Tuning a nanobody against an Acidiplasma zinc ribbon protein

The target is a ChsH2 rubredoxin-like zinc ribbon domain-containing protein from Acidiplasma, and the binder is a 115-residue nanobody. All structures and binding effects here come from computation, not measurement.

Target sequence: MNEMEIYSIYKDYFANSMLPYIKCKNCDYSFYYPRNRCPQCGSDKIEIKKSSGTGEIYSYTVFNNSIWAIVSFPEGFRLYMNIDSAGEPDIGKKIKIKFIDGRPYGSC

Starting nanobody: QVQLQESGGGLVQAGGSLRLSCAASGSISGDYILTWYRQAPGKQREWVATMIDGREIIYASSVEGRFTLSRDNAKNTVYLQMNSLKPEDTAVYYCNLWRGRVDYWGQGTQVTVSS

Predicted structure:
């Protein structure tokens, strides 16, 4: 499986309001950004999986009147994403993924 | 195991420039998130800039257009070029690397901007 095939699968996940991630079948490492080899062990034995869709805010910043955060997911990866929040969130605040125009946002 | 060392801090006049370096003891490759934070006395730590191995660079609004994040792959070093410095940029600047489910932190480098 090459990276273009992974991106195509990710588009299908997004179209179905699902957050994908990749799990290495050799060393059990989880990562989000598409690669056709595990960044930890180099194995090409990878599997695309559906995330639980919940995470927590590790850190955030305000950019263009929007909140952007690094979010830690229980599957073991982090993702940079826009947060739909009424105000500045607390660090450690739990979020749920929602999709707007086929793009994932953290809701809290 | 990765060790991070910040350098390039110092005293500079308002309107001046500094370039901070975050040097890693090993290769910064694969799945990583590298963030510059800063903390002024009596204030909370503030996110400044983030580089994601996936080709994204994100800046806080307070520094956008003035600060530039870049990487030298041959030296395993990430740079924060800080232009048009203001007294409110005065802080200890920290480099954070998240990789392999581990957070690595440098010891910090002081930046002082005088009026």
């Amino acid at each position: 499986m090459n990276e273009m095939e992974i991106y195509s699968i990710y588009k299908d996940y997004f179209a179905n309001s699902m957050l994908p991630y990749i799990k290495c079948k050799n060393c059990d490492y989880s990562f989000y950004y598409p690669r056709n080899r595990c960044p930890q062990c180099g194995s090409d034995k990878i599997e695309i999986k559906k995330s639980s869709g919940t995470g927590e805010i590790y850190s955030y910043t305000v950019f263009n009147n929007s909140i952007w955060a690094i979010v830690s997911f229980p599957e073991g990866f982090r993702l940079y994403m826009n947060i739909d929040s009424a105000g500045e969130p607390d660090i450690g605040k739990k979020i749920k993924i929602k999709f707007i125009d086929g793009r994932p946002y953290g809701s809290c | 195991q990765v060790q991070l060392q910040e350098s390039g801090g110092g005293l500079v006049q308002a309107g001046g420039s500094l370039r901070l370096s975050c040097a890693a003891s090993g290769s910064i490759s694969g799945d990583y998130i590298l963030t510059w934070y800063r903390q002024a006395p009596g204030k909370q730590r503030e996110w400044v800039a983030t580089m994601i191995d996936g080709r994204e660079i994100i800046y806080a609004s307070s520094v956008e257009g003035r600060f530039t994040l870049s990487r030298d792959n041959a030296k395993n070093t990430v740079y924060l070029q800080m232009n048009s410095l203001k007294p409110e940029d005065t802080a200890v600047y920290y480099c954070n690397l998240w990789r392999g489910r581990v957070d690595y932190w440098g010891q910090g480098t002081q930046v002082t901007v005088s009026s």

Numbering runs sequentially along each chain, not by an antibody scheme. In the binder's CDR1, Asp31 hydrogen-bonds to target Tyr29, and Ile33 rests against target Ile70 and Arg78. In CDR2, Ile52 meets target Tyr33 and Tyr80, while Asp53 pairs with target Arg35. In CDR3, Trp98 and Asp103 converge on target Arg78, and Arg101 lies against target Tyr29. Framework residues Tyr37, Trp47 and Ser61 line the target strand that includes Ser59 to Val62.

Each step makes one binder mutation in the incumbent, the best design so far.

Step 1. What's the likely effect of glycine 30 to glutamate?

Prediction: Likely no real change in binding. Gly30 in CDR1 only grazes target Arg35 and Pro39. Glutamate forms a salt bridge with Arg35, but binder Arg55 also comes near that positive charge, perhaps cancelling the benefit. The starting design remains the incumbent.

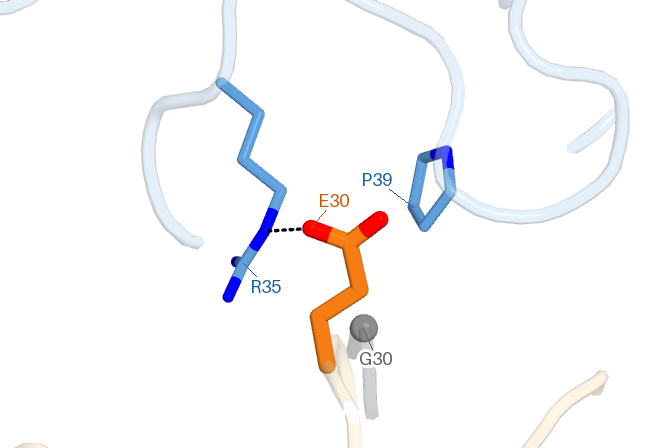
Glycine 30 to glutamate beside target Arg35 and Pro39, with the old residue gray, the new one orange and the target's residues blue. These views use one predicted model apiece and draw its polar contacts as dashes; only those that persist from model to model count as bonds in the text.

Step 2. Classify the effect of aspartate 103 to asparagine on affinity: enhancing, neutral, or detrimental?

Prediction: Strongly detrimental. Asp103 touches and hydrogen-bonds to target Tyr58 and forms a salt bridge with target Arg78. Asparagine has a similar shape but no charge, and the variant finds no reliable placement, suggesting that the charge matters. Asp103 stays.

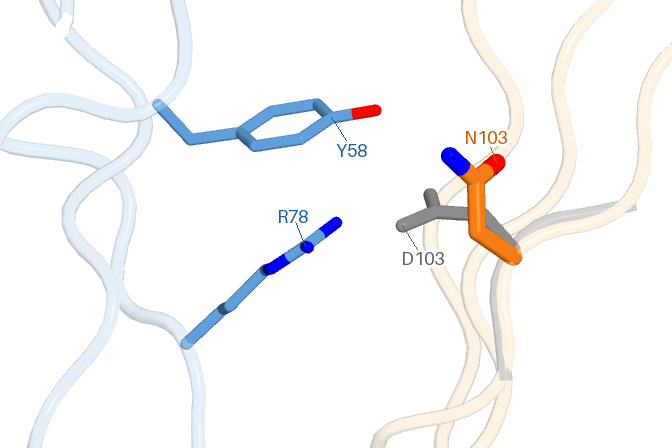
Aspartate 103 to asparagine, overlaid on the earlier pose, with target Tyr58 and Arg78.

Step 3. Consider aspartate 103 to glutamate. Does it raise, lower, or preserve binding?

Prediction: Lowers it sharply. Glutamate keeps the charge, yet no convincing complex emerges. Its extra methylene may push the carboxylate out of register with target Tyr58 and Arg78, so length appears to matter too. The mutation is dropped.

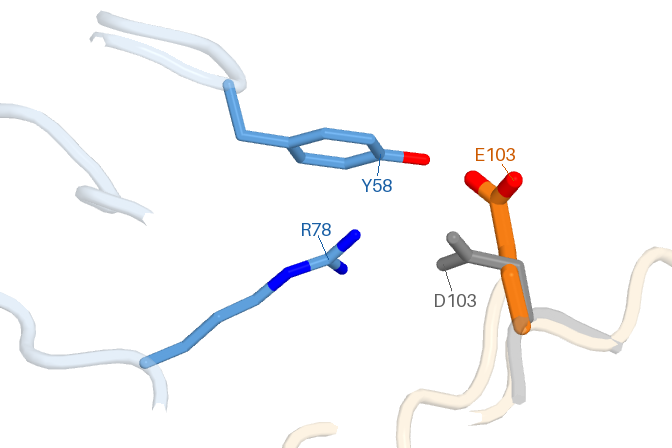
Aspartate 103 to glutamate, overlaid on the earlier pose, with target Tyr58 and Arg78.

Step 4. Is the aspartate 53 to tryptophan variant affinity-enhancing, affinity-reducing, or neutral?

Prediction: Affinity-reducing. A bulky, neutral ring cannot reproduce the salt bridge from Asp53 to target Arg35. That loss is a plausible cause, although the variant's position on the target is uncertain. The incumbent stands.

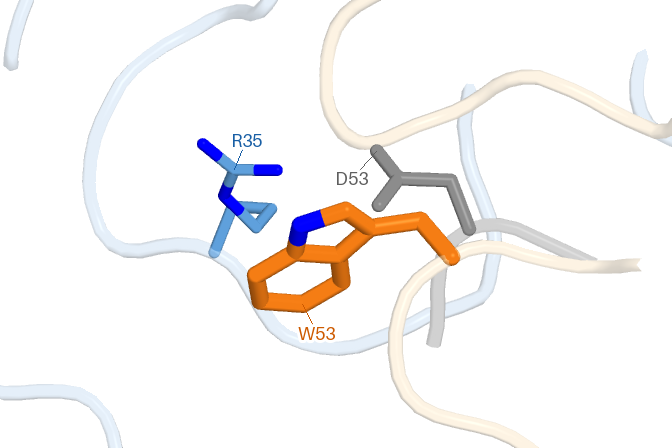
Aspartate 53 to tryptophan, with target Arg35.

Step 5. Briefly: threonine 35 to lysine and binding?

Prediction: Impairs it. Thr35 in CDR1 lightly brushes target Ile70. A long, charged lysine may be hard to accommodate beside that hydrophobic residue, though there is no dependable structure to confirm it. Threonine is retained.

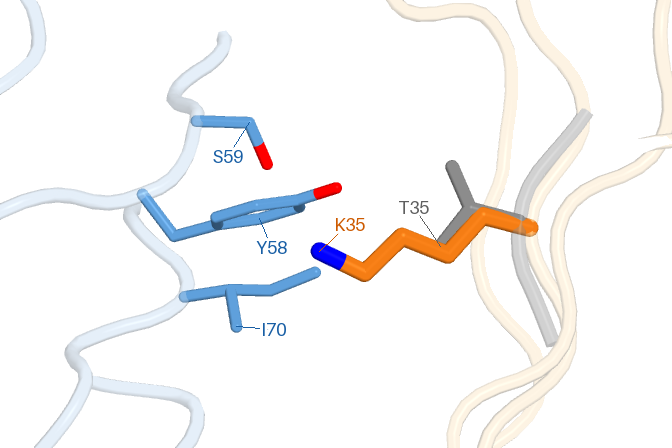
Threonine 35 to lysine, overlaid on the earlier pose, with target Tyr58, Ser59 and Ile70.

Step 6. Can you tell whether glycine 100 to proline damages the interface?

Prediction: Yes, binding likely suffers badly. Gly100 hardly contacts target Tyr29 and Gln40, yet the proline variant has no settled placement. Proline restricts the backbone and may prevent a CDR3 shape that glycine allows. Glycine stays.

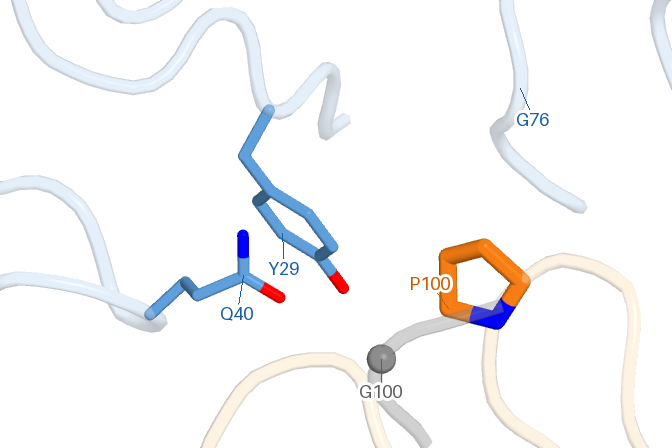
Glycine 100 to proline, overlaid on the earlier pose, with target Tyr29, Gln40 and Gly76.

Step 7. What's the likely effect of isoleucine 52 to arginine?

Prediction: Likely a gain in binding. Arginine keeps isoleucine's packing against target Tyr33 and Tyr80 and adds a hydrogen bond to Tyr33. Its long stem and polar tip seem well suited to tyrosines, which offer both a ring and a hydroxyl. Binder Ile58 also gains contact with target Phe63 and Trp68. The Arg52 design becomes the incumbent.

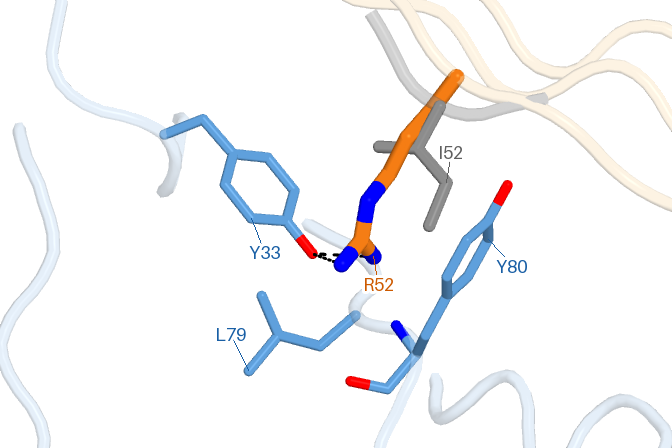
Isoleucine 52 to arginine, with target Tyr33, Leu79 and Tyr80.

Step 8. Classify the effect of arginine 101 to lysine on affinity: enhancing, neutral, or detrimental?

Prediction: Neutral. Both long, positive side chains hydrogen-bond to the backbone of target Asp28 and lean on target Tyr29. Lysine adds contact with target Gly76, while binder Asp31 loses its hydrogen bond to Tyr29, apparently an even trade. Arg101 is kept.

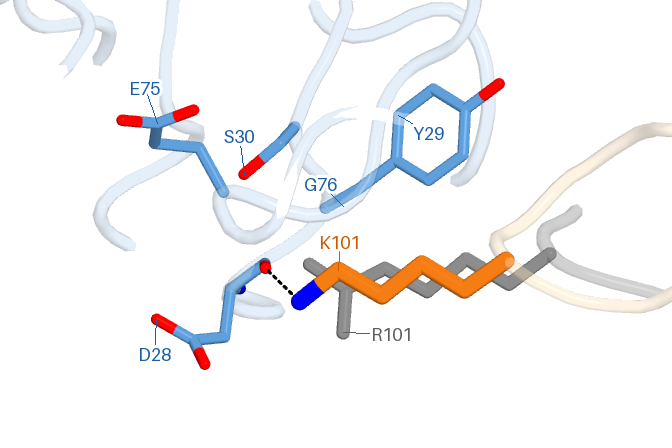
Arginine 101 to lysine, with target Asp28, Tyr29, Ser30, Glu75 and Gly76.

Step 9. Consider aspartate 103 to glutamate, now alongside Arg52. Does it raise, lower, or preserve binding?

Prediction: Lowers it sharply again. Asp103 still links target Tyr58 and Arg78, and the longer acid again yields no trustworthy complex. The CDR2 change evidently does not compensate, and the incumbent holds.

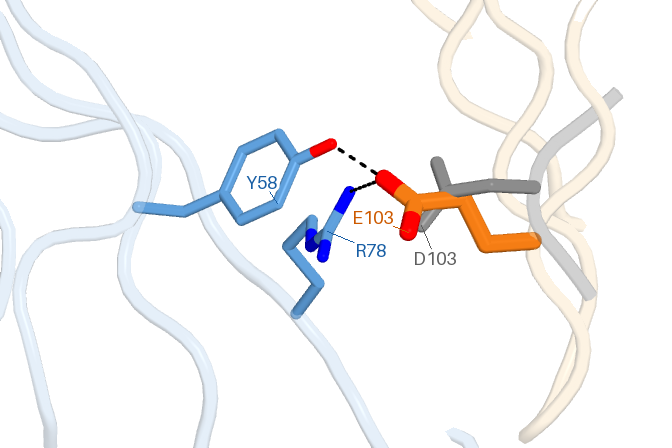
Aspartate 103 to glutamate, with target Tyr58 and Arg78.

Step 10. On this same incumbent, is aspartate 103 to asparagine affinity-enhancing, affinity-reducing, or neutral?

Prediction: Strongly affinity-reducing. The amide cannot form the salt bridge to target Arg78, and the binder's placement is again unresolved. Both backgrounds point to a need for a side chain that is short and negative, so aspartate remains.

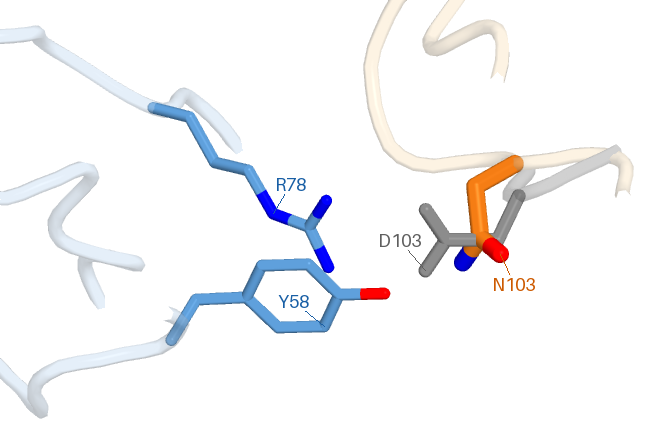
Aspartate 103 to asparagine, overlaid on the earlier pose, with target Tyr58 and Arg78.

Step 11. Briefly: isoleucine 33 to serine and binding?

Prediction: Impairs it greatly. In the incumbent, Ile33 sits against target Arg78 and Tyr80. Small, polar serine probably leaves that surface poorly covered, and no credible docking results. The mutation is discarded.

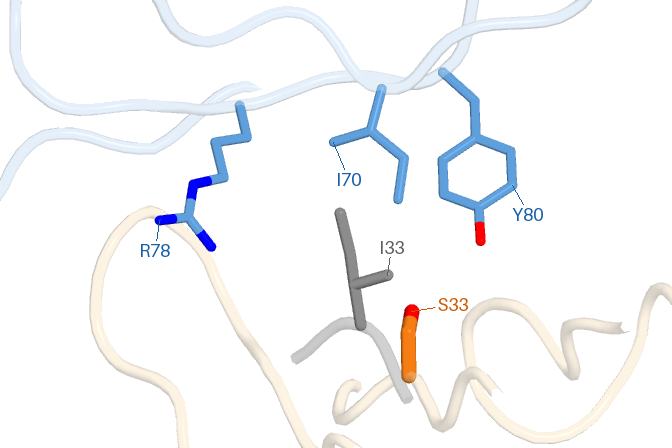
Isoleucine 33 to serine, with target Ile70, Arg78 and Tyr80.

Step 12. Can you tell whether aspartate 53 to asparagine damages the interface?

Prediction: Yes, binding likely suffers. The salt bridge to target Arg35 gives way to glancing contact with target Tyr33 and Arg35. Since a similarly sized amide and a bulky tryptophan both fall short, lost charge is the likely common cause. Asp53 stays.

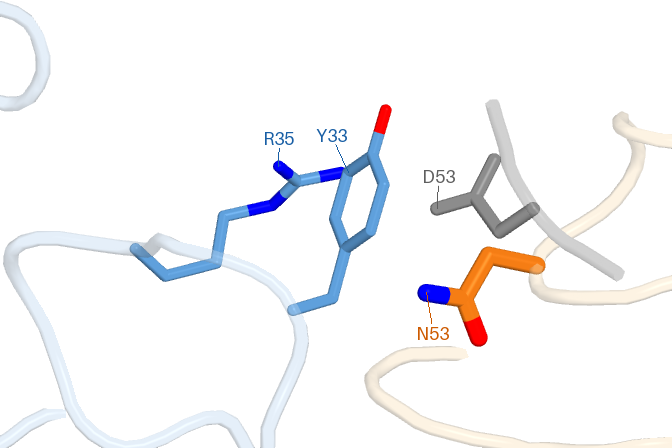
Aspartate 53 to asparagine, with target Tyr33 and Arg35.

Step 13. What's the likely effect of threonine 50 to isoleucine?

Prediction: Likely a loss in binding. This CDR2 position switches its packing from target Tyr80 to Ile70. Binder Tyr37 gains contact with target Tyr58 and Ile70 but loses its hydrogen bond to Ser59, while binder Gln44 gains one to target Tyr60. Binder Trp47 and Ile58 lose touch with target Ala69 and Phe63, respectively. The larger side chain may shift the interface into a poorer fit, and it is not adopted.

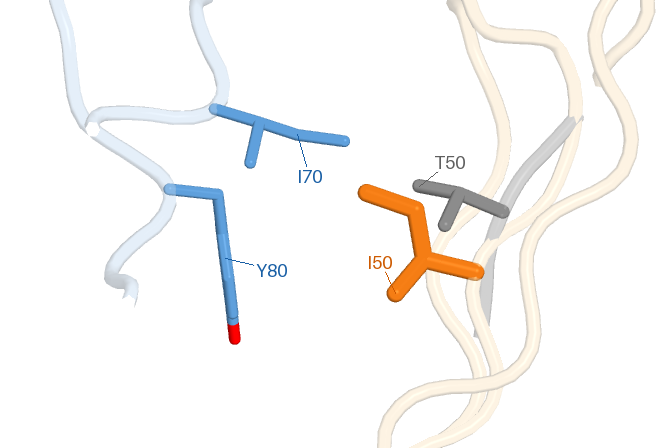
Threonine 50 to isoleucine, with target Ile70 and Tyr80.

Step 14. Classify the effect of isoleucine 33 to phenylalanine on affinity: enhancing, neutral, or detrimental?

Prediction: Enhancing. The ring keeps contact with target Arg78 and Tyr80 and extends to target Tyr33, Ile70 and Leu79. The backbone of binder Gly30 also gains a hydrogen bond to target Arg35. Together with the serine result, this suggests a site that rewards hydrophobic bulk. Phe33 joins Arg52 in the incumbent.

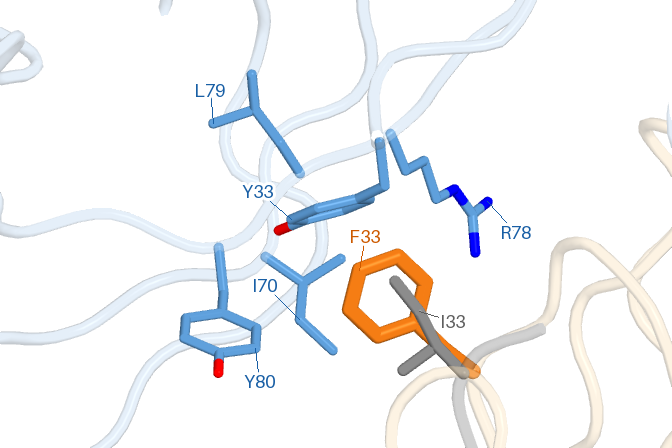
Isoleucine 33 to phenylalanine, with target Tyr33, Ile70, Arg78, Leu79 and Tyr80.

Step 15. Consider tryptophan 98 to phenylalanine. Does it raise, lower, or preserve binding?

Prediction: Lowers it substantially. Trp98 spans target Phe77 and Arg78, whereas the smaller ring reaches only Arg78. Binder Phe33 also loses contact with target Ile70. Thinner packing may explain the drop in this background, and Trp98 is kept.

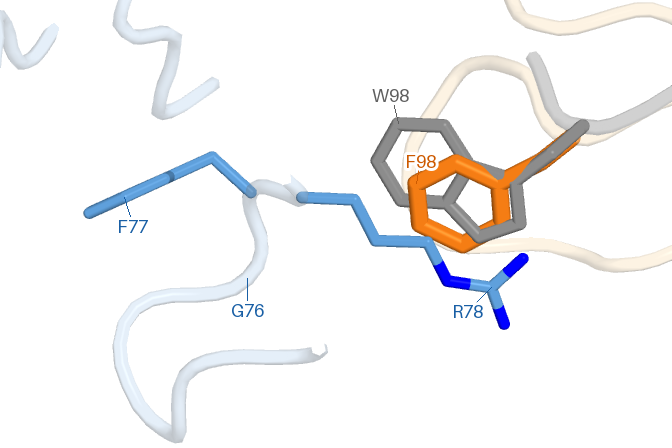
Tryptophan 98 to phenylalanine, with target Gly76, Phe77 and Arg78.

Step 16. Is the arginine 101 to histidine variant affinity-enhancing, affinity-reducing, or neutral?

Prediction: Affinity-enhancing. In this incumbent, Arg101 only skims the target. Histidine nestles against target Tyr29, Ser30 and Gly76 and hydrogen-bonds to the backbones of the latter two. A compact polar ring seems to fit better than a long, flexible cation. His101 is carried forward with Phe33 and Arg52.

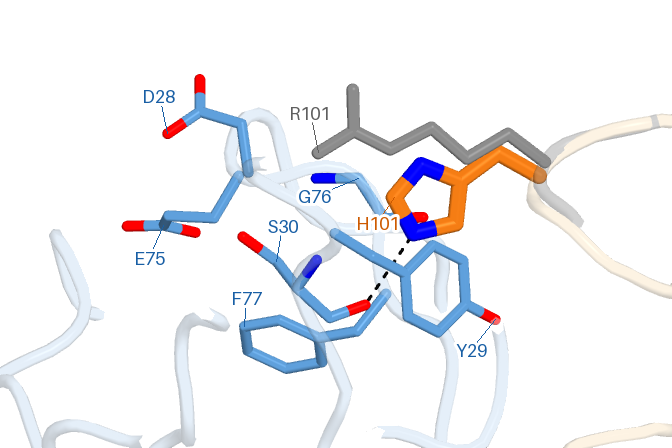
Arginine 101 to histidine, with target Asp28, Tyr29, Ser30, Glu75, Gly76 and Phe77.

Step 17. Briefly: isoleucine 58 to valine and binding?

Prediction: No appreciable effect. Either branched side chain at this CDR2 position contacts target Phe63 and Tyr80, so the extra carbon appears dispensable. The incumbent keeps isoleucine.

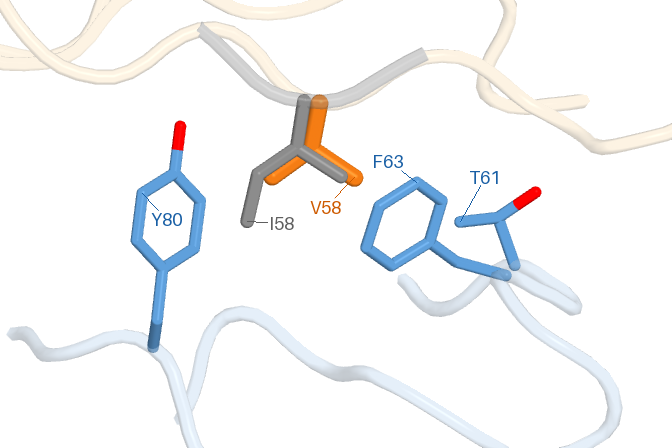
Isoleucine 58 to valine, with target Thr61, Phe63 and Tyr80.

Step 18. Can you tell whether tryptophan 98 to phenylalanine damages the current incumbent's interface?

Prediction: No, binding likely holds. Phenylalanine again keeps target Arg78 and gives up Phe77. Binder His101 loses its hydrogen bond to target Gly76, while binder Ile58 gains contact with target Trp68. Only His101 distinguishes this background from that of step 15, so it may steady CDR3 enough to tolerate the smaller ring, though the contacts do not establish how. With no gain, Trp98 stays.

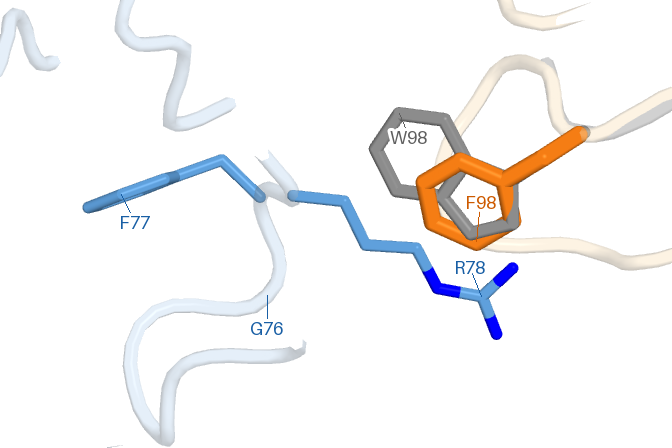
Tryptophan 98 to phenylalanine, with target Gly76, Phe77 and Arg78.

The best design combines isoleucine 33 to phenylalanine, isoleucine 52 to arginine and arginine 101 to histidine. It is predicted to bind far better than the start, with a confidently modelled interface.

Final nanobody: QVQLQESGGGLVQAGGSLRLSCAASGSISGDYFLTWYRQAPGKQREWVATMRDGREIIYASSVEGRFTLSRDNAKNTVYLQMNSLKPEDTAVYYCNLWRGHVDYWGQGTQVTVSS

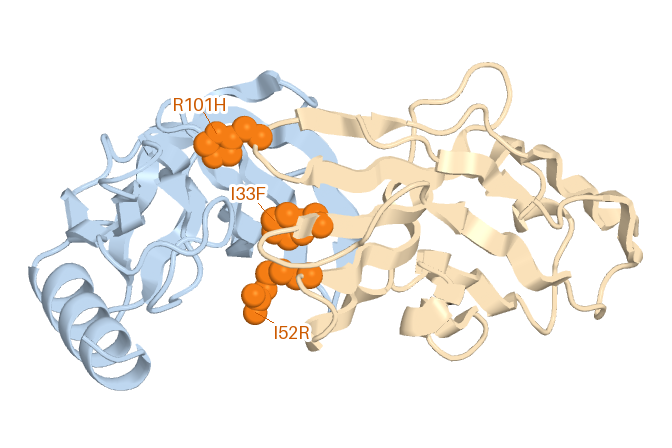
The whole final complex, with the target pale blue, the binder pale orange and the side chains that differ from the start as orange spheres.

The predictions favor a binder that surrounds target Arg78 and covers the neighboring tyrosines. That means a large hydrophobic ring at binder position 33, aspartate specifically at 103, and an aromatic at 98, where tryptophan is safer because phenylalanine is tolerated only in the His101 design. They also favor a negative charge at 53 facing target Arg35, and histidine at 101 to engage the target backbone. Arginine is preferred at 52 against target Tyr33 and Tyr80, although only its packing, not its hydrogen bond, persists in the final model. Binder Tyr37, Trp47 and Ser61 hold the target strand in both the starting and final models, but are untested by mutation.

The computed results argue against neutralizing binder Asp53 or Asp103, lengthening Asp103, or making position 33 small and polar. They also disfavor lysine at 35, isoleucine at 50 and proline at 100. Positions 35 and 100 carry a wider lesson: a residue that scarcely meets the target is not necessarily free to change.